The target was exodeoxyribonuclease 7 small subunit from Lentisphaerota.

Target sequence: MAEKEMSFEKALERLEAIVNTMENKKLPLDDMIKNYEEGKKLTDFCSKKLTDFEKKIEILVKETDKGPVWSEFKNN

Starting antibody Fv, with the heavy (H:) and light (L:) chains each numbered sequentially: VH: EVQLQESGAELMKPGASVKISCKATGYSFVNEFFEWIKQRPGHSLEWIGEINTENGKTYYNEKVKGKVTFTADASSNTAYMQLSSLTSEDSAVYYCARTQLGLEYWGQGTTLTVSS VL: DIELTQSPATLSVTPGDSVSLSCRASQSVDDFLHWYQQKSHESPRLLIKYADLLDSGIPSRFSGSGSGTDFTLSINSVETEDFGVYFCQQVYSTDWTFGGGTKLDIK

Predicted starting complex, target first:
């Protein structure tokens, strides 16, 4: 059963909100640091999801390059 | 500096609907999410969902789908939660809260009592 | 839903004691776990974000540790104002959940 996790789109939306907050020059330094720390967590999460997607693409490409193992299907 | 002021306590009959408000004042973060949390007496906290006040997008806990509707008024920096078809299981304190992934700012809570 | 199991349910201590509160998740939540304190008739207060990041203004006697499924909130030398209920929260999944809480009582 697949793990439950925040969607990539949801994580990006939250990251966009953090970036908009950090562009607000009225924030105290401590609040800027907190936003940076949260942004880092979300960035790492998004990067992991992109890496996982790239691995799935690499597997599919390798299967396409070698072709499916058709000998089993053709004999049937 | 950020303050969240919720609307006052509500006493409602079963089957009614109620709308709770949460007004943010102080340091404005117009594209921040408003979070809603339920706490029944003797129970833990339950996340109800959120609304992004910048674009009106909502996310609801699957357990409350069909019970709850979020809206927001950006001009008044106020978020609203409407509960429909009230039952005694809806009797709780309802909190609004703000921040990205850590709930730093909380309203004072709105007590909802549903009784016949 | 990701279930968070907190233990013990109640912990009685004397001011000056050091304590550890446990939160166990039903699946990995990486370090996407927060800790809150709630005193009687008050709103919750954020203590720790992302397992080990102390929120602004929180005393340094509070600390958090763990990742994956097992998390710990530690209070070094409990003070009288620390008594209350402590909740963990995961923000890893779309549907956020809280633990059942640990009540920290004066002995």
């Amino acid at each position: 059963m697949a793990e439950k996790e925040m969607s990539f789109e949801k994580a990006l939306e939250r990251l966009e909100a953090i970036v908009n907050t950090m562009e607000n020059k009225k924030l105290p330094l401590d609040d800027m640091i907190k936003n940076y720390e949260e942004g880092k967590k979300l960035t790492d999460f998004c990067s992991k999801k992109l890496t996982d997607f790239e691995k799935k693409i690499e597997i599919l490409v390798k299967e396409t390059d070698k072709g499916p193992v058709w000998s089993e299907f053709k004999n049937n | 500096e950020v303050q969240l002021q919720e609307s006052g306590a509500e006493l409602m009959k079963p089957g009614a609907s109620v709308k709770i408000s949460c007004k943010a004042t102080g340091y404005s973060f117009v594209n921040e999410f408003f979070e809603w949390i339920k706490q029944r007496p003797g129970h833990s906290l339950e996340w109800i969902g959120e609304i992004n006040t910048e674009n009106g997008k909502t996310y609801y806990n699957e357990k409350v789908k069909g019970k709850v509707t979020f809206t927001a008024d950006a001009s008044s920096n106020t978020a609203y939660m409407q509960l429909s078809s009230l039952t005694s299981e809806d009797s709780a304190v309802y909190y609004c809260a703000r921040t990205q992934l850590g709930l730093e700012y909380w309203g004072q809570g709105t007590t909802l009592t549903v009784s016949s | 839903d990701i279930e968070l199991t907190q233990s013990p349910a109640t912990l009685s201590v004397t001011p000056g004691d050091s304590v550890s509160l446990s939160c166990r998740a039903s699946q990995s939540v990486d370090d996407f776990l927060h800790w809150y304190q709630q005193k009687s008739h008050e709103s919750p207060r954020l203590l720790i974000k992302y397992a080990d990041l102390l929120d602004s203004g929180i005393p340094s006697r509070f600390s958090g540790s763990g990742s994956g499924t097992d998390f710990t909130l530690s209070i070094n030398s409990v003070e009288t104002e620390d008594f209350g209920v402590y909740f963990c929260q995961q923000v890893y999944s779309t549907d956020w959940t809280f633990g059942g809480g640990t009540k920290l009582d004066i002995k």

Every structure and outcome described here was a computed prediction, and none came from an experiment.

## Trial 1: H:F29Y and L:F32M

H:F29Y with L:F32M was predicted to diminish binding. H:F29, in CDR-H1, had made no consistent contact, while L:F32, in CDR-L1, had rested against the target's M6 and F45 (residues without a prefix belong to the target). The variant could not be placed reliably, but flexible methionine may have covered that hydrophobic pair less well than a ring.

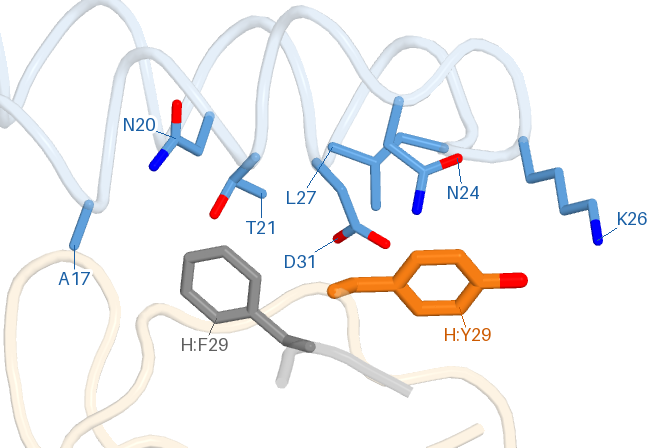
H:F29Y laid onto the earlier pose near N20, T21 and D31, with the old side chain gray, the new one orange and target residues blue. Each close-up shows one of several predicted models, with close polar atoms joined by dashes; the text goes by what most predictions agree on, which may be fewer bonds.

## Trial 2: H:F33M and L:K49I

Combining H:F33M and L:K49I was expected to reduce affinity sharply. H:F33 had lain against E13 and R14 on a target helix, and the framework residue L:K49 had formed a salt bridge with E38. No dependable pose emerged. Giving up both an aromatic face and a complementary charge was a plausible cause.

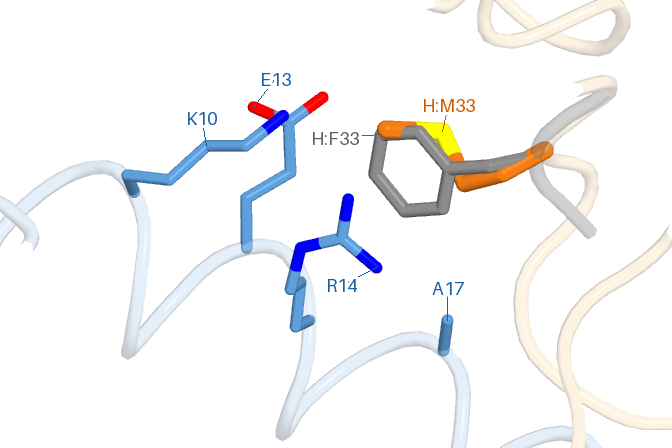
H:F33M laid onto the earlier pose, with K10, E13, R14 and A17.

## Trial 3: H:Y59H and L:S93K

The changes H:Y59H and L:S93K were predicted to diminish binding. H:Y59, in CDR-H2, had hydrogen-bonded to E13, and L:S93, in CDR-L3, had sat against K4. The variant's position was uncertain. Histidine may have been too short to reach E13, or the new lysine may have been repelled by K4.

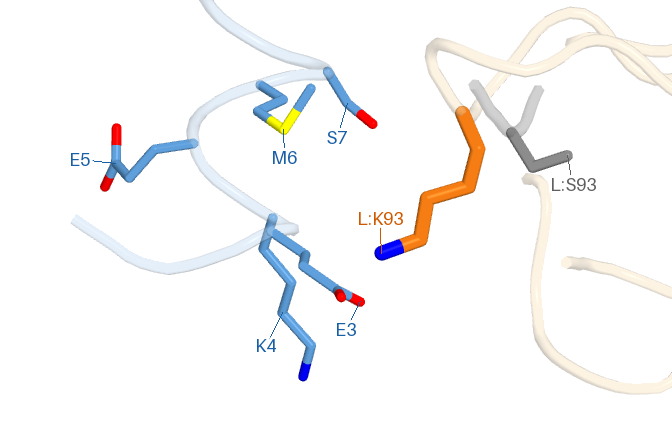
L:S93K beside target residues E3 to S7.

## Trial 4: H:N55S and L:T94D

H:N55S together with L:T94D was expected to enhance affinity. L:T94 had only grazed the target's N-terminal loop. The aspartate fitted against M6, S7 and K10 and hydrogen-bonded to both the backbone and side chain of S7. Carboxylates often settle this way at the start of a helix, where backbone NH groups lie exposed. H:S55 lost the asparagine's hydrogen bond to E13, so the light-chain change seemed the likelier contributor, though it was not tested alone. Both changes entered the working design.

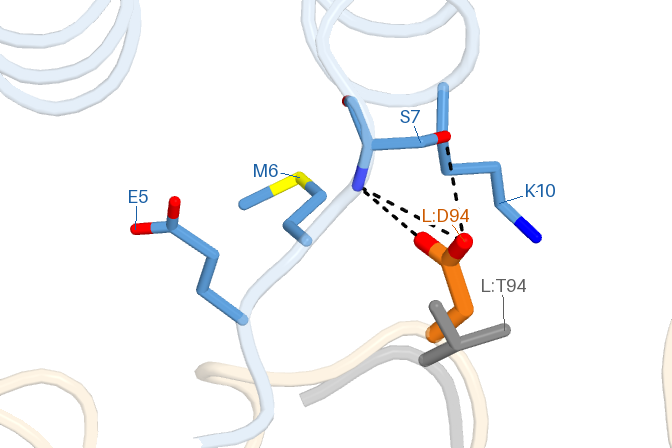
L:T94D with E5, M6, S7 and K10.

## Trial 5: H:F33E and H:E50Q

Introducing H:F33E and H:E50Q was predicted to diminish binding. H:E50, in CDR-H2, had formed salt bridges with K10 and R14, whereas neutral glutamine only brushed K10. The glutamate at H:33 scarcely reached R14 and did not replace the ring's packing. H:E35 and L:W96 also lost contact with R14, although H:Y59 gained contact with K10. Moving the negative charge appeared to dismantle the pocket around the arginine.

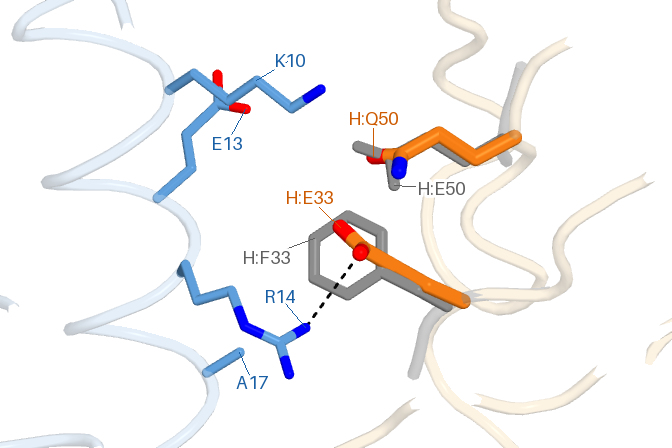
H:F33E and H:E50Q with K10, E13, R14 and A17.

## Trial 6: L:Y50K and L:Y92I

A large drop in affinity was expected from L:Y50K with L:Y92I. L:Y50, in CDR-L2, had leaned on K41. L:Y92, in CDR-L3, had packed against K4, E5 and F45, hydrogen-bonded to E5 and made a backbone-to-backbone hydrogen bond with M6. The variant had no reliable pose. Lysine would have set like charges together at K41, and isoleucine lacked tyrosine's reach and hydroxyl.

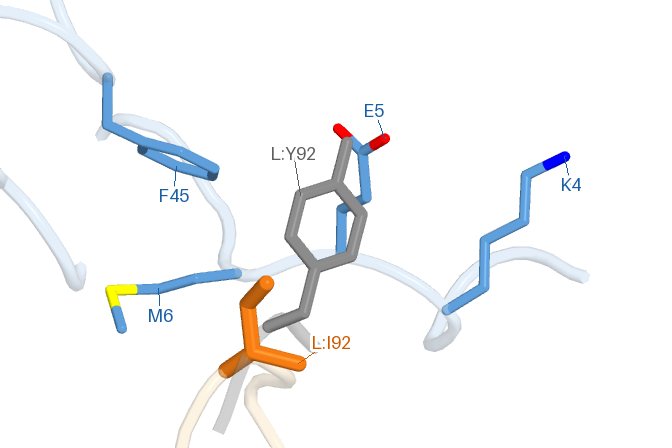
L:Y92I with K4, E5, M6 and F45.

## Trial 7: H:F29L and L:F32I

H:F29L plus L:F32I was predicted to diminish binding. In the working design, H:F29 touched target residues L27, P28 and D31, and leucine exchanged these contacts for a backbone hydrogen bond to K25. L:F32 had covered M6, K41 and F45, but isoleucine kept none of them consistently. H:L101 gained contact with K34. As in trial 1, hydrophobicity alone seemed insufficient at L:32, though H:29 changed both times too.

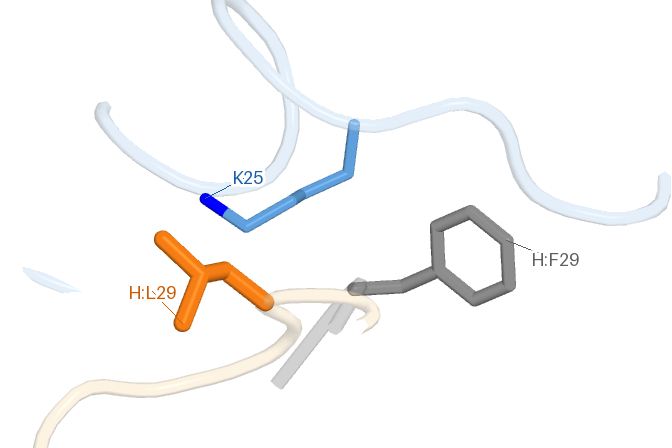
H:F29L near K25, with the old binder laid onto the new pose.

## Trial 8: L:Y50L and L:S93A

The pair L:Y50L and L:S93A was expected to reduce affinity. Leucine still met K41, alanine still met K4 and E5, and H:L101 added a contact with K34. The contacts therefore did not explain the result. One possibility was that an aromatic face suited the K41 side chain better than a branched aliphatic one.

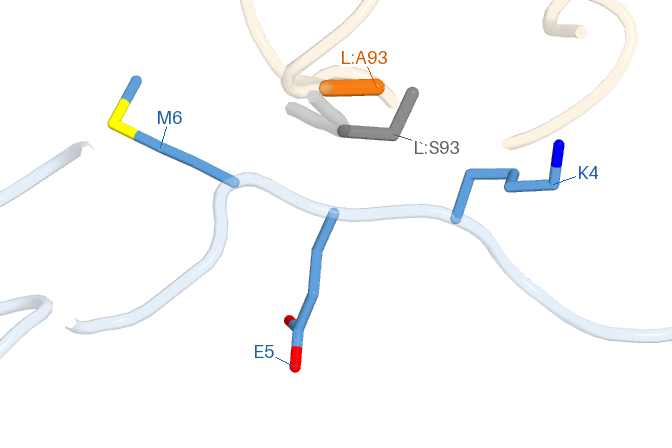
L:S93A with K4, E5 and M6.

## Trial 9: L:Y50D and L:Y92P

With L:Y50D and L:Y92P, binding was predicted to diminish greatly. No trustworthy pose was found. Proline has no backbone NH and restricts loop shape, so it may have disturbed the pairing with M6 as well as removing the ring that met K4, E5 and F45. Aspartate offered a charge opposite to K41, but little surface to pack against it.

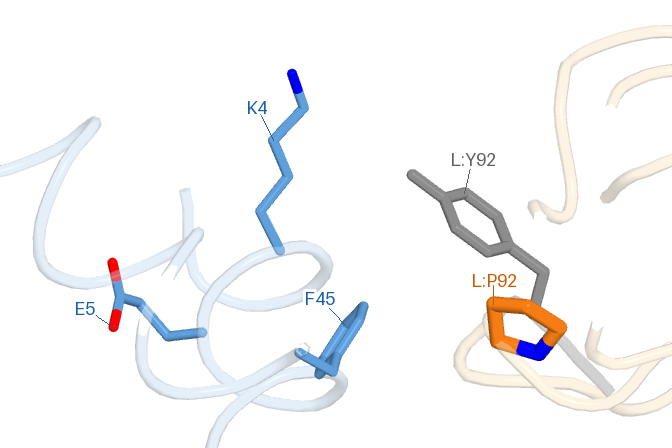
L:Y92P with K4, E5 and F45.

## Trial 10: H:F33W and L:Y92A

H:F33W and L:Y92A together were expected to reduce affinity. Tryptophan kept the contact with E13 but lost R14, perhaps because the larger ring sat differently. Alanine preserved only the backbone hydrogen bond with M6. Nearby, L:Q27 and L:S93 lost interactions with K4, and L:F32 left K41. H:L101 gained contact with the target's L42, while L:D1 gained a backbone hydrogen bond to E3 that brought two acids close together. The tyrosine may have helped hold the N-terminal loop against its light-chain neighbors.

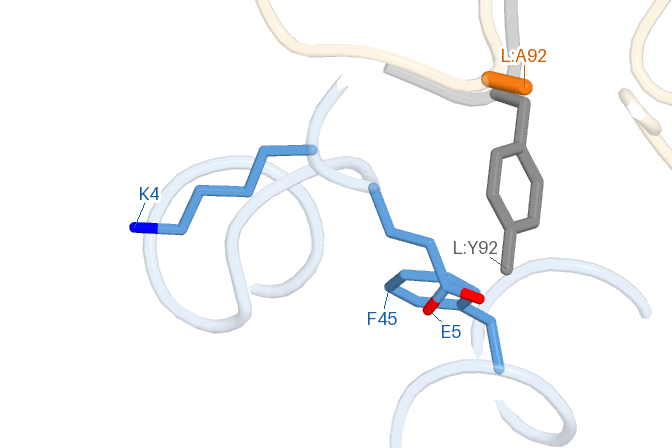
L:Y92A with K4, E5 and F45.

## Trial 11: L:Q27K and L:Y92S

Binding was predicted to diminish with L:Q27K and L:Y92S. L:Q27, in CDR-L1, had packed against E3 and K4 and hydrogen-bonded to the K4 backbone, whereas lysine made only glancing contact with K4. Serine at L:92, like alanine, retained just the backbone bond with M6. L:S93 lost E5, and H:L101 again reached the target's L42. A hydroxyl on so short a side chain apparently could not stand in for tyrosine.

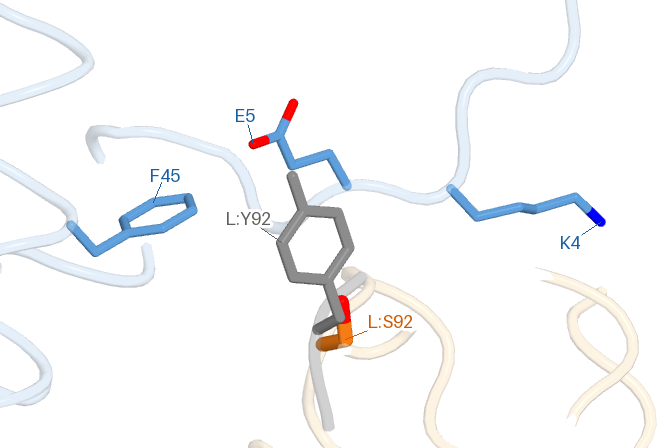
L:Y92S with K4, E5 and F45.

## Trial 12: H:F33Y and H:L101I

H:F33Y with H:L101I was expected to leave affinity about the same. Tyrosine stayed on R14 and exchanged E13 for A17. In CDR-H3, isoleucine touched K34 and E37 in addition to the leucine's partner, E38. Both changes were conservative and may simply have redistributed the packing, or their effects may have canceled. Neither was carried forward.

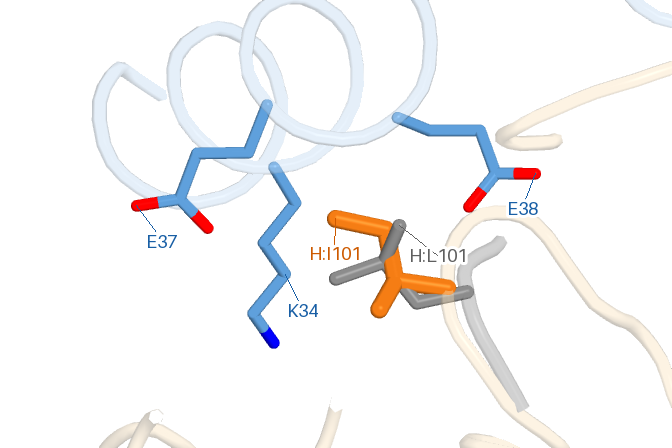
H:L101I with K34, E37 and E38.

## Trial 13: H:N52H and L:Y50E

The combination of H:N52H and L:Y50E was predicted to diminish binding. Glutamate kept the contact with K41 and added a salt bridge to it. In CDR-H2, histidine settled against A17, where asparagine had only skimmed E13. Meanwhile H:F33 lost E13 and L:W96 lost R14. The histidine may have shifted this region, or an exposed salt bridge may have been a poor exchange for the ring at L:50.

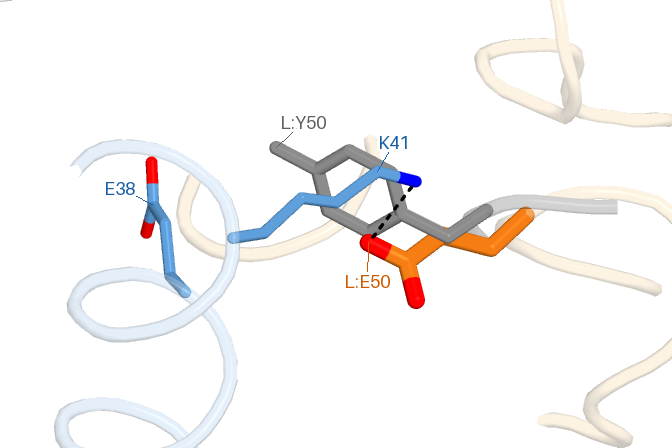
L:Y50E with E38 and K41.

## Trial 14: H:E104D and L:Y50F

H:E104D alongside L:Y50F was predicted to boost binding. H:E104, in CDR-H3, had no stable contact in the working design, but the shorter aspartate formed a salt bridge with K34. Phenylalanine kept K41 and added E38, possibly because a ring without a hydroxyl could sit closer to the helix. H:L101 gained a backbone hydrogen bond to E38 and contact with the target's L42, and H:S28 gained a backbone hydrogen bond to K25, while L:D94 lost some packing on S7. The two changes could not be credited separately, and both joined the working design.

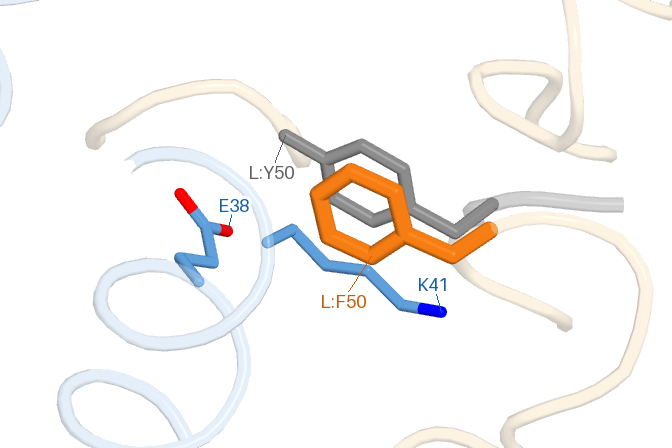
L:Y50F with E38 and K41.

## Trial 15: L:S93G and L:D94L

L:S93G and L:D94L were expected to reduce affinity substantially. Leucine touched M6 and S7 but lost the aspartate's hydrogen bonds to S7 and K10. Glycine made only faint contact where serine had packed against K4 and E5, and may have loosened CDR-L3. H:Q100 lost its hold on R14 and I18, and H:S28 its bond to K25. New contacts from H:Q100 to N35 and from L:Y92 to F45 did not compensate. Taken with trial 4, this suggested that the site around S7 favored a polar acceptor.

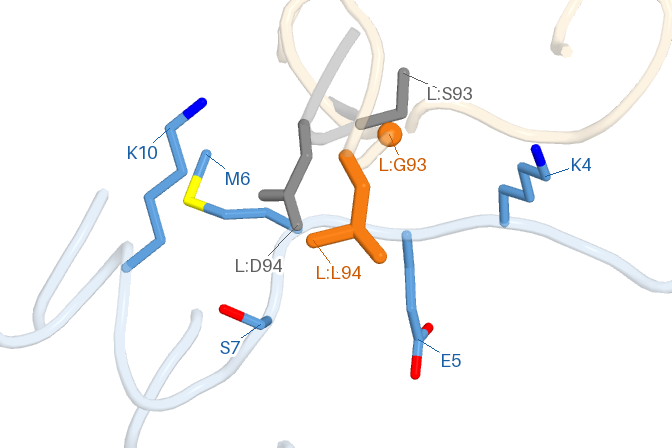
L:D94L and L:S93G with K4, E5, M6, S7 and K10.

## Trial 16: H:F33D and H:K57N

The prediction for H:F33D with H:K57N was greatly diminished binding. Aspartate formed a salt bridge with R14, replacing the ring's packing across E13, R14 and A17. The asparagine in CDR-H2 hydrogen-bonded to E13, which lysine had hardly reached. However, H:E35 lost its salt bridge with R14, H:N52 its bond to E13 and H:S28 its bond to K25, while H:L101 gained packing on E38. The new polar contacts seemed mostly to displace existing ones at the cost of buried surface.

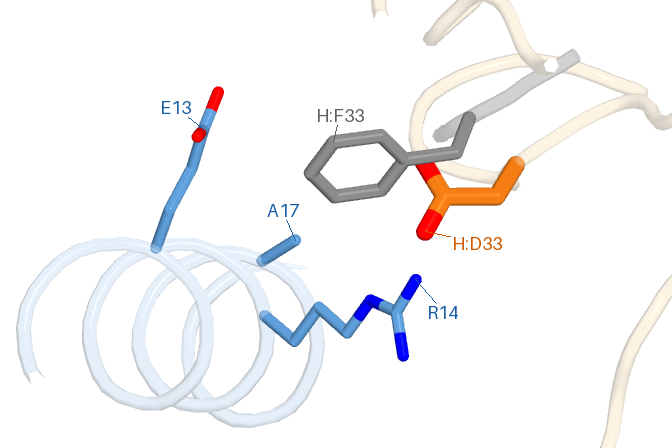
H:F33D with E13, R14 and A17.

## Trial 17: H:E32Y and H:G102L

Making H:E32Y and H:G102L was expected to enhance affinity. In CDR-H1, tyrosine gave up the glutamate's salt bridge with K25 to pack on T21 and hydrogen-bond to N35. In CDR-H3, leucine kept the glycine's backbone hydrogen bond to E38 and added packing against K34 and E38. H:N31 also engaged T21, and H:R98 formed a salt bridge with the target's D31. The links from H:S28 to K25 and from H:E35 and H:L101 to R14 were lost. The larger side chains probably filled open space along the helices, though their separate shares were unknown. Both were kept in the working design.

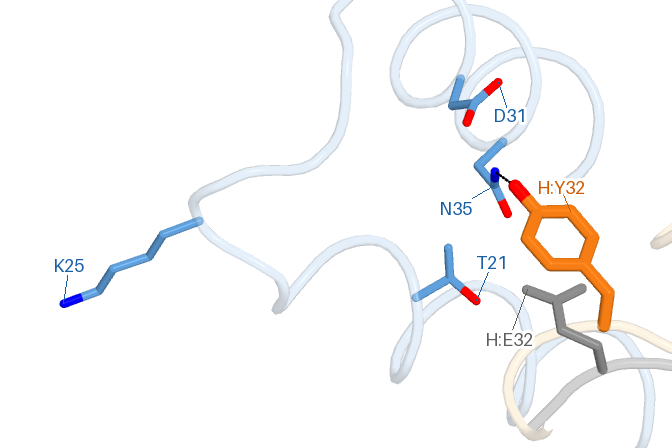
H:E32Y with T21, K25, D31 and N35.

## Trial 18: L:K49I and L:F50I

L:K49I paired with L:F50I was predicted to diminish binding. L:K49 had by then formed a salt bridge with E37, and isoleucine made no lasting contact in its place. At L:50, isoleucine kept E37 and K41 but lost E38. H:L102 also left K34, while L:S56 gained contact with D30. This acidic stretch of helix seemed to favor a positive charge with a flat ring beside it.

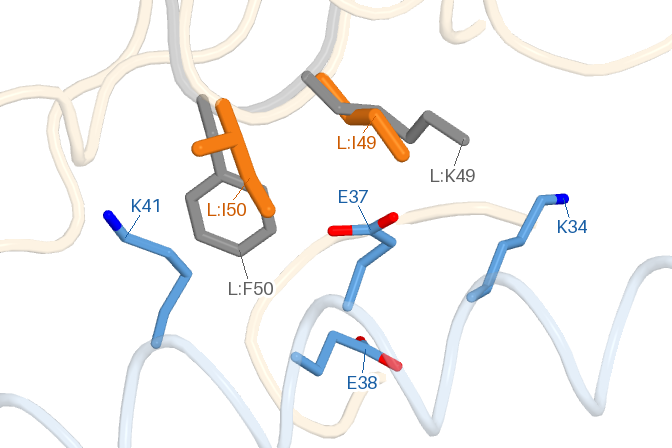
L:F50I and L:K49I with K34, E37, E38 and K41.

## What the predictions favored

The best design came from trial 17 and carried H:E32Y, H:N55S, H:G102L, H:E104D, L:Y50F and L:T94D. It had a confidently modelled interface and was predicted to bind far more strongly than the starting antibody.

Its sequence: VH: EVQLQESGAELMKPGASVKISCKATGYSFVNYFFEWIKQRPGHSLEWIGEINTESGKTYYNEKVKGKVTFTADASSNTAYMQLSSLTSEDSAVYYCARTQLLLDYWGQGTTLTVSS VL: DIELTQSPATLSVTPGDSVSLSCRASQSVDDFLHWYQQKSHESPRLLIKFADLLDSGIPSRFSGSGSGTDFTLSINSVETEDFGVYFCQQVYSDDWTFGGGTKLDIK

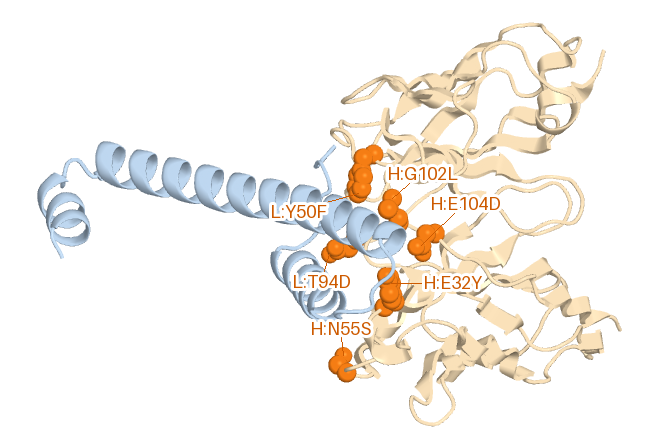
The whole final complex, with the target pale blue, the binder pale orange and side chains that differ from the start as orange spheres.

Because changes came in pairs, the preferences at single positions remained inferences. At the target's N-terminal loop, the predictions favored tyrosine at L:92, with its backbone paired to M6, and aspartate at L:94 to hydrogen-bond with S7. L:Q27 and L:S93 supported these at K4, and the ring of L:F32 covered M6, K41 and F45.

Around R14, they favored phenylalanine or tyrosine at H:33, an acid at H:50 to pair with K10 and R14, and L:W96 alongside. Farther along, H:Y32 and H:Q100 supplied packing and hydrogen bonds at T21 and N35. The helix running from K34 to L42 suited aliphatic side chains at H:101 and H:102 and phenylalanine at L:50, edged by complementary charges: H:D104 for K34, L:K49 for E37 and L:D31 for K41.

The predictions disfavored designs that replaced the rings at H:33, L:32, L:50 or L:92 with non-aromatic side chains, even when a new salt bridge formed. They also argued against neutralizing H:E50 or L:K49, making L:94 hydrophobic, and placing lysine against K4 or K41.